# Reading an Antibody Interface with the Protease Prp

The target is the ribosomal processing cysteine protease Prp from Lactobacillaceae: MIQATFEHDDANRIVGFKLTGHADSGPYGSDIVCAAVSALSISTVNGLSTVASVTPIVVSKPDEGGFLSLRMPPVDDYIQERISQALLQSFENGLLDVEKQYSDYILIR

The starting binder is an antibody Fv: VH: EVQLVESGGGLVQPGGSLRLSCAASGFKSSSYIMHWVRQAPGKGLEWVAYISTSSGSTSYADSVKGRFTISADTSKNTAYLQMNSLRAEDTAVYYCARASPWFPFLPYYWGQGTLVTVSS VL: DIQMTQSPSSLSASVGDRVTITCRASQSISINLAWYQQKPGKAPKLLIYSAFLLNSGVPSRFSGSRSGTDFTLTISSLQPEDFATYYCQQHLSTPLTFGQGTKVEIK

The two are predicted to dock like this:
Amino acid sequence: MIQATFEHDDANRIVGFKLTGHADSGPYGSDIVCAAVSALSISTVNGLSTVASVTPIVVSKPDEGGFLSLRMPPVDDYIQERISQALLQSFENGLLDVEKQYSDYILIR
Amino acid sequence: EVQLVESGGGLVQPGGSLRLSCAASGFKSSSYIMHWVRQAPGKGLEWVAYISTSSGSTSYADSVKGRFTISADTSKNTAYLQMNSLRAEDTAVYYCARASPWFPFLPYYWGQGTLVTVSS
Amino acid sequence: DIQMTQSPSSLSASVGDRVTITCRASQSISINLAWYQQKPGKAPKLLIYSAFLLNSGVPSRFSGSRSGTDFTLTISSLQPEDFATYYCQQHLSTPLTFGQGTKVEIK
């Protein structure tokens, strides 16, 4: 099962996320969920850099283990903060939609 | 420690057959994609085929369709490439390379390769 | 099929030099671009994937960037162990396709 964990600060802003889990031998749906989660997460990382002009701290492995960990740096600029949160919230909502359709394969915490 | 070890390469005449094996050890997941990628001497990399061990889905490069068959035996942690109707242009080092369902078309770990020489 | 056009085919450089290698996709691949390093007699080693992400254990002097369908691998300060052939590969779809390679040689 894929695990997605979002970290929030005291103002309920998303300040990080972590994606982990293994694709097991099993139903065809596991390949689709991994592909969807991968596409959404990498697009969000890219958007934080190219659209929000924010450089997050990213740790990633392309193997079957822990896949992607992101932590936001301090963001003092109001516009950069707004764009960053829109991207991160859109990502979280996208994963919740995947979980709704494929609840046996992914869990959002 | 993870390993991918290719075997079964050698010298074969045009029209002949070979079966390559890719034995995996040390990997934790049984759900993965195995690719075969080849490299002719002094040339670049050419993708040959893949198999998904979870779905059994396969795909082949046009240059090998109908001649090569990829398979996997997950109980033995081994993938195979059956090569029939071999031609001189199939001469290459053949690598097996493993990808995860996270990145099904991104080989992240490669074996050492096995040489196939197709010559009269 | 998605064609990957890599340039230059070879270059000569000295230790400490900044080296730039480019790769162009024949159509949009979004960020689905990997860079490999290959030394003679060895298998390719994954350096960068998703255009920007460093594989584990890869030195920080390696970086990747993207402008549309143009992708760049940069080595900020070339080291003796970096003399090798470099390949780009699109990882969007089958068939997997590689650039023709760039050989980085000692000047």
């Amino acid at each position: 099962m894929i695990q997605a964990t979002f970290e929030h600060d005291d103002a309920n802003r998303i300040v990080g996320f972590k994606l982990t889990g293994h694709a097991d031998s099993g139903p065809y749906g596991s390949d689709i969920v991994c592909a969807a989660v991968s596409a959404l997460s990498i697009s969000t990382v890219n958007g934080l850099s190219t659209v929000a002009s924010v450089t997050p701290i990213v740790v990633s492995k392309p193997d079957e283990g822990g896949f992607l960990s992101l932590r936001m740096p301090p963001v003092d600029d109001y516009i950069q903060e707004r764009i960053s949160q829109a991207l991160l919230q859109s990502f979280e909502n996208g994963l919740l939609d995947v979980e709704k359709q494929y609840s046996d394969y992914i869990l959002i915490r | 420690e993870v390993q991918l070890v290719e075997s079964g390469g050698g010298l074969v005449q045009p029209g002949g057959s070979l079966r390559l094996s890719c034995a995996a050890s040390g990997f934790k997941s049984s759900s993965y994609i195995m690719h075969w990628v080849r490299q002719a001497p002094g040339k670049g990399l050419e993708w040959v085929a893949y198999i998904s061990t979870s779905s059994g889905s396969t795909s082949y490069a046009d240059s090998v369709k109908g001649r090569f068959t990829i398979s996997a035996d997950t109980s033995k942690n081994t993938a195979y490439l059956q090569m029939n109707s071999l031609r001189a242009e199939d001469t290459a080092v053949y690598y097996c390379a493993r990808a995860s369902p996270w990145f099904p078309f991104l080989p992240y770990y490669w074996g050492q390769g096995t040489l196939v020489t197709v010559s009269s | 099929d998605i064609q990957m056009t890599q340039s230059p085919s070879s270059l000569s450089a000295s230790v400490g030099d900044r080296v730039t290698i480019t790769c162009r996709a024949s159509q949009s691949i979004s960020i689905n671009l990997a860079w490999y390093q290959q030394k003679p007699g060895k298998a390719p080693k994954l350096l960068i994937y998703s255009a920007f992400l460093l594989n584990s254990g890869v030195p920080s002097r390696f970086s990747g960037s993207r402008s549309g369908t143009d992708f760049t691998l940069t080595i900020s300060s070339l080291q003796p162990e970096d003399f090798a052939t470099y390949y780009c590969q699109q990882h969007l779809s089958t068939p997997l396709t590689f650039g023709q390679g760039t050989k980085v040689e000692i000047k």

The site includes a target loop carrying Pro62, Asp63 and Glu64, a nonpolar patch around Ile2, Val37 and Phe67, and a helical face bearing Ile42, Val45 and Asn46. CDR-H3 covers the loop and the patch, the light chain meets the helix and Pro62, and CDR-H2 lies beside target Asp31.

All structures and outcomes here come from computational prediction, and none has been tested by experiment. Residues are numbered sequentially along each chain, rather than by an antibody scheme. Each design is compared with its parent, the best design so far.

## CDR-H3 at the acidic loop

Heavy-chain Ser100 hydrogen-bonds to the backbone of target Pro62 and rests against Asp63 and Glu64. Is binding preserved in the S100I design?

Prediction: No, it is greatly reduced. The model cannot place the antibody with confidence, so there are no new contacts to read. Isoleucine removes the hydroxyl and adds a branched hydrocarbon, probably where there is little room. The parent stays.

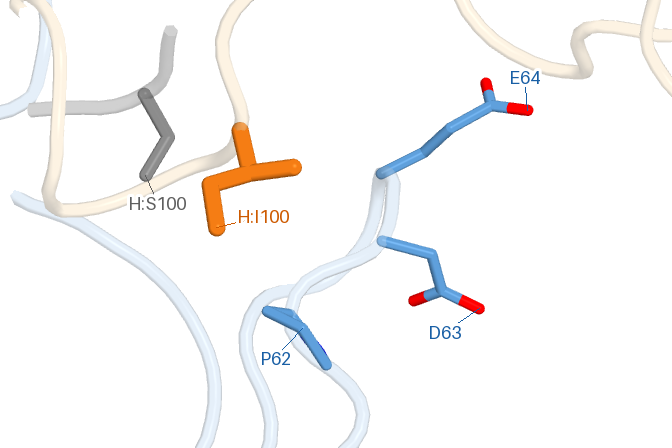
Heavy-chain S100I beside target Pro62, Asp63 and Glu64, with the old side chain in gray, the new one in orange and target residues in blue. The close-ups each come from a single predicted structure, whose polar contacts are dashed; only those that persist from model to model count as bonds in the text.

Histidine can form hydrogen bonds, as serine does with that target backbone. Does heavy-chain S100H compromise recognition?

Prediction: Yes, severely, and serine is kept. Again no reliable binding arrangement emerges. Polarity alone seems insufficient, perhaps because a ring cannot sit as close to the loop as a hydroxyl can.

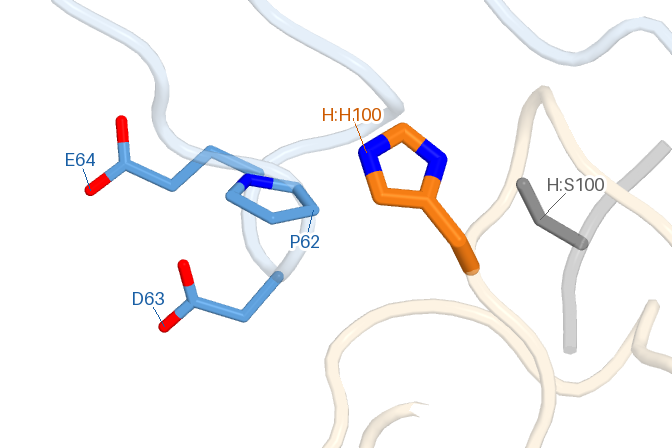
Heavy-chain S100H with target Pro62, Asp63 and Glu64.

Aspartate is nearer in size to the serine lying against target Asp63 and Glu64. Does heavy-chain S100D improve or worsen binding?

Prediction: It worsens binding sharply, leaving no trustworthy model of the complex. Repulsion from the two target acids may contribute, but the simpler reading is that all three replacements outgrow serine and lose its hydroxyl. The parent stands.

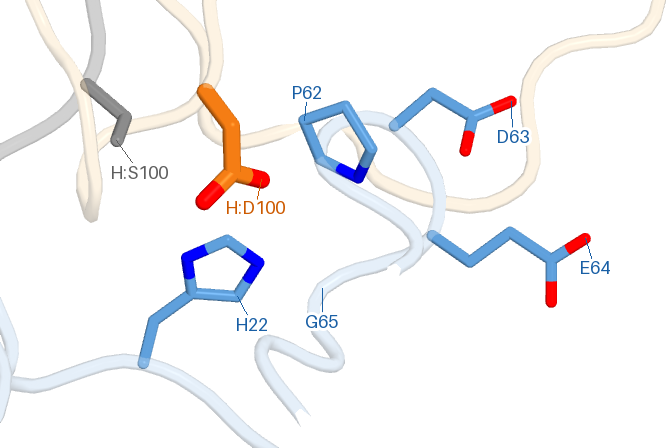
Heavy-chain S100D with target His22 and the loop from Pro62 to Gly65.

## CDR-H2 near target Asp31

Heavy-chain Ser54 hydrogen-bonds to target Asp31. Does the S54F design lose or gain affinity relative to the parent?

Prediction: Neither gain nor loss. Phenylalanine gives up the hydrogen bond and leans on target Ser25, while heavy-chain Ser31 loses its packing against target Asp24. These changes may roughly cancel, and the mutation is not carried forward.

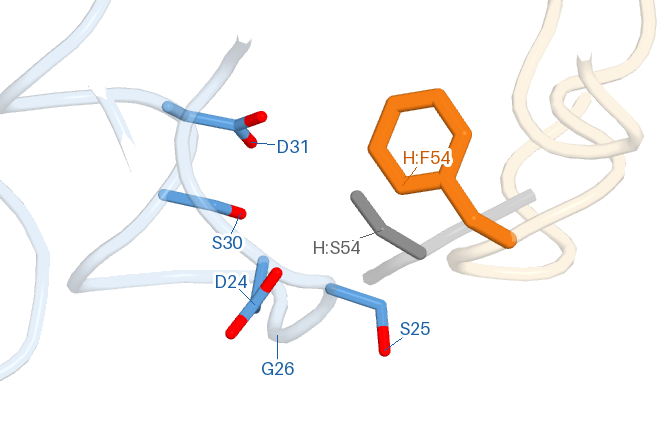
Heavy-chain S54F among target Asp24, Ser25, Gly26, Ser30 and Asp31.

Next door, heavy-chain Ser55 only grazes target Asp31. What is the expected effect of S55V on binding?

Prediction: Essentially none. Valine is just as loosely associated with Asp31, and heavy-chain Ser31 again stops packing against target Asp24. A position this peripheral probably has little to gain from a small nonpolar group. Serine stays.

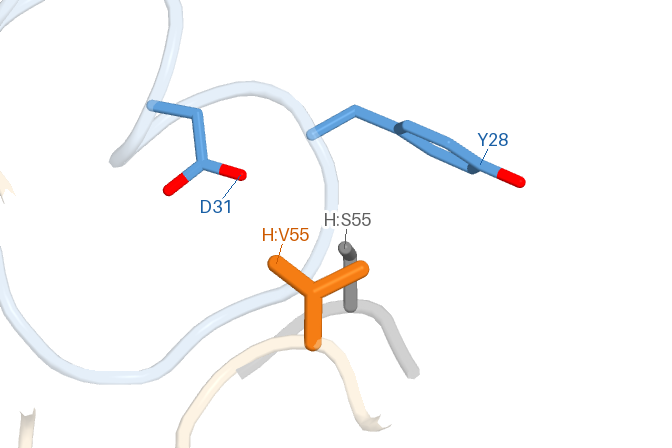
Heavy-chain S55V with target Tyr28 and Asp31.

Heavy-chain Ser52 also makes only glancing contact with target Asp31. Is binding preserved in the S52R design?

Prediction: Preserved and improved. Arginine still only brushes Asp31 in this model, so the contacts do not explain the gain. Attraction between its long, positive side chain and the target acid is a plausible contribution. This design becomes the parent.

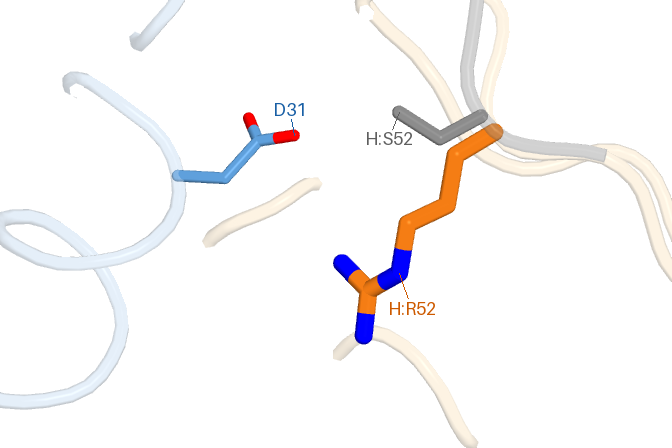
Heavy-chain S52R beside target Asp31.

## The light chain at the helix and loop

In CDR-L1, light-chain Ile31 lies against Ile42 and Asn46 of the target helix. Does I31F compromise recognition?

Prediction: No, recognition improves. Phenylalanine keeps both contacts and also reaches target Ser43. Its broad ring likely covers more of the helical surface than isoleucine does. The mutation joins heavy-chain S52R in the parent.

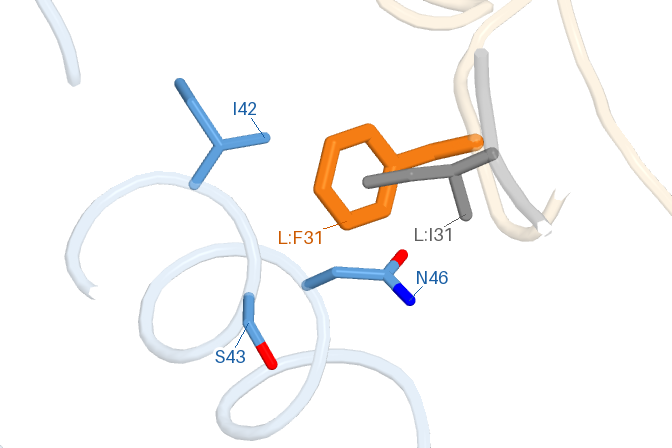
Light-chain I31F with target Ile42, Ser43 and Asn46.

Light-chain Tyr49, a framework residue, sits against target Pro62 and hydrogen-bonds to Ser60 and the backbone of Lys61. Would you say Y49W improves or worsens binding?

Prediction: It worsens it. Tryptophan contacts all three target residues but makes neither hydrogen bond. CDR-H3 changes too: heavy-chain Trp102 gains contact with target His22 but loses contact with Glu64 and its backbone hydrogen bond to Ser38, and heavy-chain Phe103 parts from target Ile42. The larger ring system may be crowding its neighbors. The parent is retained.

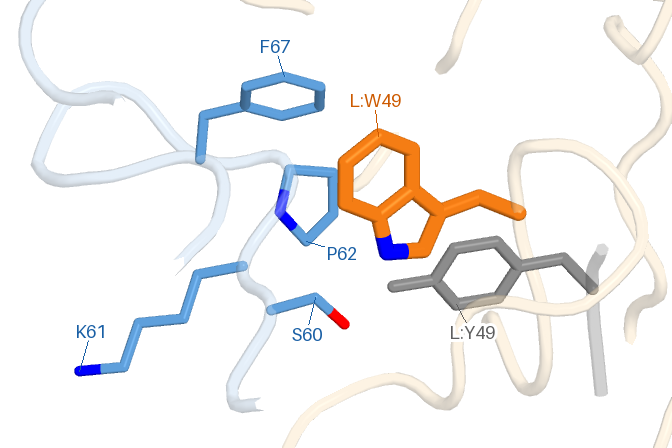
Light-chain Y49W with target Ser60, Lys61, Pro62 and Phe67.

## The aromatic residues around target Pro62

In CDR-H3, heavy-chain Phe103 spans target Ile42 and Pro62. Does the F103D design lose or gain affinity relative to the parent?

Prediction: It loses a great deal, and the antibody's placement becomes uncertain. A short, charged side chain between nonpolar residues would shed water with little compensation and leave the ring's space empty, which likely accounts for the loss. Phenylalanine stays.

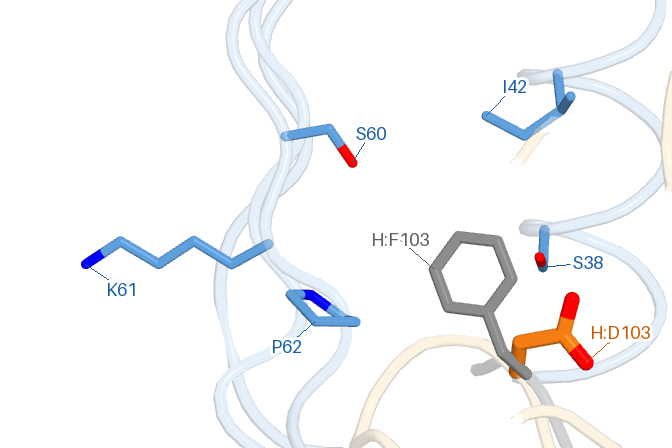
Heavy-chain F103D, overlaid on the parent's pose, with target Ser38, Ile42, Ser60, Lys61 and Pro62.

Further along CDR-H3, heavy-chain Tyr108 lies across target Pro62, Asp63 and Glu64 and hydrogen-bonds to Glu64. What effect should we expect from Y108N?

Prediction: Diminished binding. Asparagine still touches Pro62 and forms a hydrogen bond to Asp63, but covers less of the loop. Heavy-chain Ser100 and light-chain Tyr49 lose hydrogen bonds to the target backbone at Asp63 and Lys61, respectively, and heavy-chain Trp102 leaves target Glu64. New contacts, from heavy-chain Ser55 to target Tyr28 and heavy-chain Tyr109 to target Asp63, apparently cannot compensate. Tyrosine may help seat the whole loop, and it is kept.

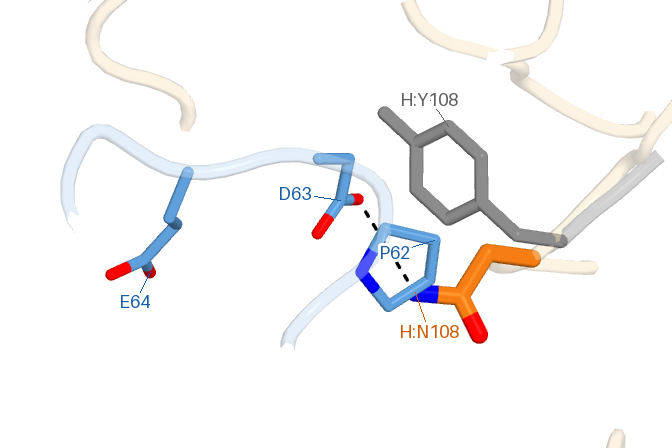
Heavy-chain Y108N with target Pro62, Asp63 and Glu64.

Return to light-chain Tyr49, which touches target Pro62 and hydrogen-bonds to Ser60 and the Lys61 backbone. Is binding preserved when Y49F removes its hydroxyl?

Prediction: Preserved and greatly improved. Phenylalanine nestles against target Ser60, Lys61, Pro62 and Phe67. Heavy-chain Phe103 now reaches target Phe67, and heavy-chain Leu106 reaches target Pro62. Heavy-chain Trp102 exchanges its hydrogen bond to target Ser38 for one to the Gly21 backbone and gives up its Glu64 contact.

Tryptophan also lacks the hydroxyl, so size seems to matter as well: a compact, nonpolar ring probably lets both chains settle closely around the target. Light-chain Y49F enters the parent.

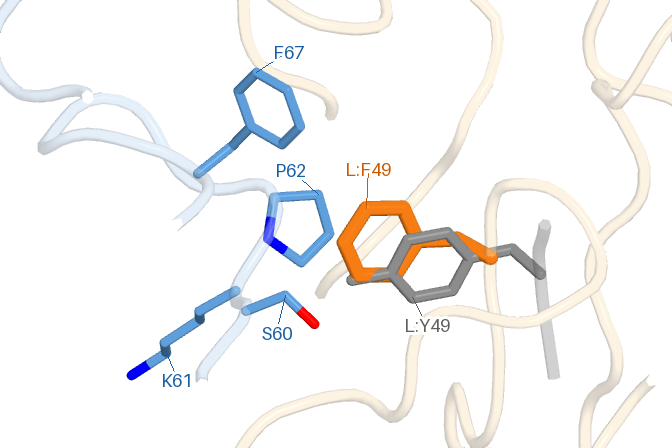
Light-chain Y49F with target Ser60, Lys61, Pro62 and Phe67.

## CDR-H3 and CDR-L2 across the site

In this parent, heavy-chain Ser100 hydrogen-bonds to the target backbone at Pro62 and Asp63 and touches the acidic Asp63 and Glu64. Does S100R compromise recognition?

Prediction: Yes, severely. Arginine hydrogen-bonds to target Ser60 and touches Pro62, pairing with neither acid. Target Glu64 loses its salt bridge with heavy-chain Arg98 and its contact with heavy-chain Ser29, while heavy-chain Phe103 leaves target Ser38. Complementary charge apparently cannot make up for excess bulk, and the mutation is dropped.

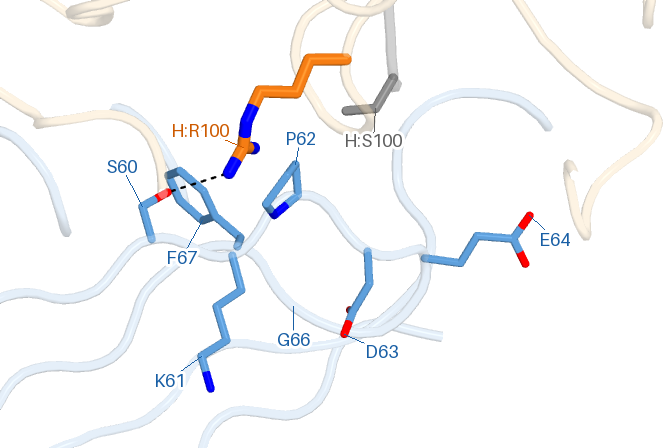
Heavy-chain S100R with target Ser60 through Glu64, Gly66 and Phe67.

In CDR-L2, light-chain Phe52 covers Ile42, Val45 and Asn46 on the target helix. Can you tell whether F52R improves or worsens binding?

Prediction: It worsens it greatly. Arginine hydrogen-bonds to target Asn46 and Ser49 but abandons the nonpolar contacts. Light-chain Phe31 also loses target Ile42, light-chain Phe49 loses target Phe67, and heavy-chain Phe103 loses target Ser38. The new polar bonds seem a poor exchange for a ring that supports the surrounding packing. The parent stays.

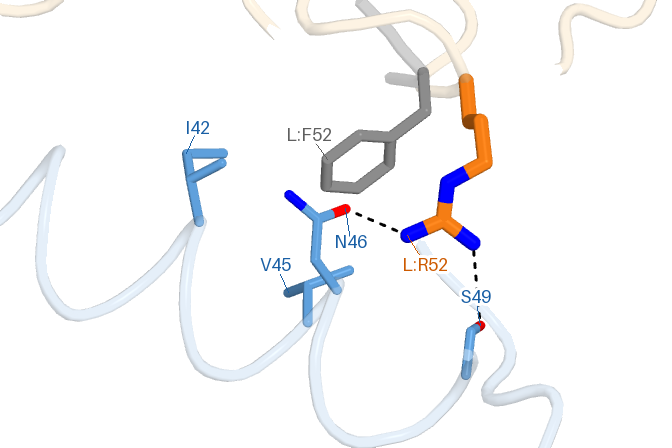
Light-chain F52R with target Ile42, Val45, Asn46 and Ser49.

Heavy-chain Phe103 now contacts target Ser38, Ile42, Pro62 and Phe67. Does the F103L design lose or gain affinity relative to the parent?

Prediction: It loses affinity. Leucine holds only Ile42 and Phe67. Light-chain Phe49 slips from target Lys61 and Phe67, and heavy-chain Arg52 loses the salt bridge to target Asp31 that it makes in the current parent. Heavy-chain Ser54, Pro101 and Trp102 regain interactions with target Asp31, Cys34 and Ser38, respectively, without making up the difference. The position appears to need the ring's reach as well as its nonpolar character, and phenylalanine is kept.

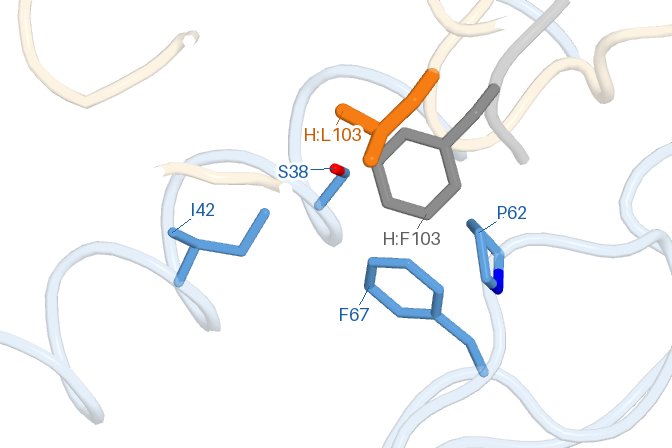
Heavy-chain F103L with target Ser38, Ile42, Pro62 and Phe67.

Consider heavy-chain Ser100 again, bonded to the backbone of target Pro62 and Asp63. What is the expected effect of S100K, which introduces a flexible, positive side chain?

Prediction: Greatly diminished binding, with no dependable arrangement of the complex. Nonpolar, aromatic, acidic and basic replacements all fare badly, suggesting that small size and a well-placed hydroxyl matter more than charge. Serine remains.

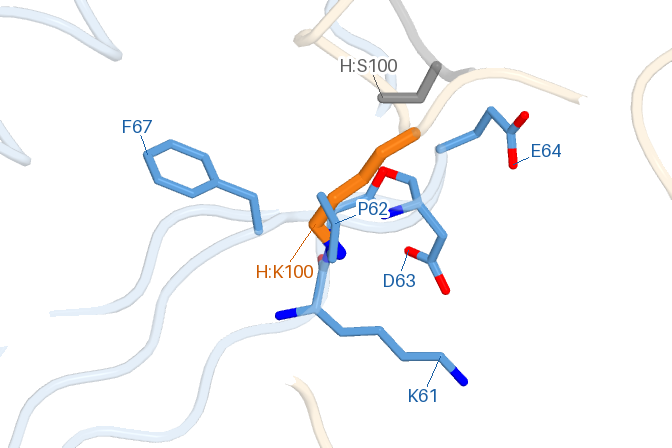
Heavy-chain S100K, overlaid on the parent's pose, with target Lys61 through Glu64 and Phe67.

Nearby in CDR-H3, heavy-chain Arg98 forms a salt bridge with target Glu64. Is binding preserved in the R98Q design?

Prediction: No, it is reduced. Glutamine, shorter and uncharged, finds no consistent contact with the target. Heavy-chain Ser29 and Ser100 both lose touch with target Glu64, and the latter also loses its hydrogen bond to the target Asp63 backbone. The salt bridge probably positions the loop for these neighbors. Arginine is retained.

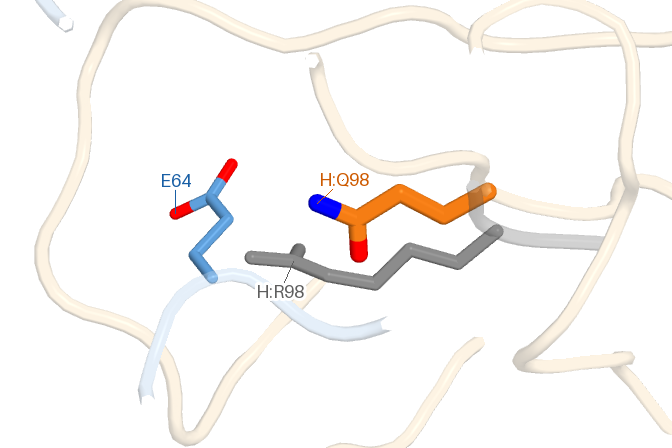
Heavy-chain R98Q beside target Glu64.

## The whole interface

The best design carries heavy-chain S52R with light-chain I31F and Y49F. Its interface is modelled with confidence, and it is predicted to bind far better than the starting antibody.

Its sequence is: VH: EVQLVESGGGLVQPGGSLRLSCAASGFKSSSYIMHWVRQAPGKGLEWVAYIRTSSGSTSYADSVKGRFTISADTSKNTAYLQMNSLRAEDTAVYYCARASPWFPFLPYYWGQGTLVTVSS VL: DIQMTQSPSSLSASVGDRVTITCRASQSISFNLAWYQQKPGKAPKLLIFSAFLLNSGVPSRFSGSRSGTDFTLTISSLQPEDFATYYCQQHLSTPLTFGQGTKVEIK

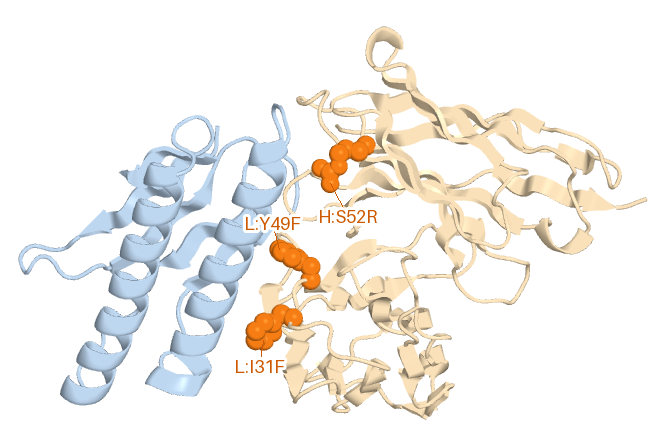
The final complex, with the target in pale blue, the binder in pale orange and the side chains that differ from the start as orange spheres.

What, then, does Prp want from a binder? At the target's acidic loop, the predictions favor a small hydroxyl-bearing residue against the backbone, a positive partner for Glu64 and an aromatic cover. Heavy-chain Ser100, Arg98 and Tyr108 supply these. They also favor arginine at heavy-chain 52, which pairs with target Asp31 in the final model, whereas the mutations tried at heavy-chain 54 and 55 make little difference.

Across target Ile42, Pro62 and Phe67, the predictions favor phenylalanine at heavy-chain 103 and at light-chain 31, 49 and 52. Heavy-chain Trp102 occupies the adjoining nonpolar patch, although no design tests its importance.

The changes they disfavor are added bulk at heavy-chain 100, tryptophan at light-chain 49, loss of the charge at heavy-chain 98 and smaller side chains at heavy-chain 103 or 108. Charged replacements for the rings at heavy-chain 103 and light-chain 52 are predicted to be especially costly, even where they bring new hydrogen bonds.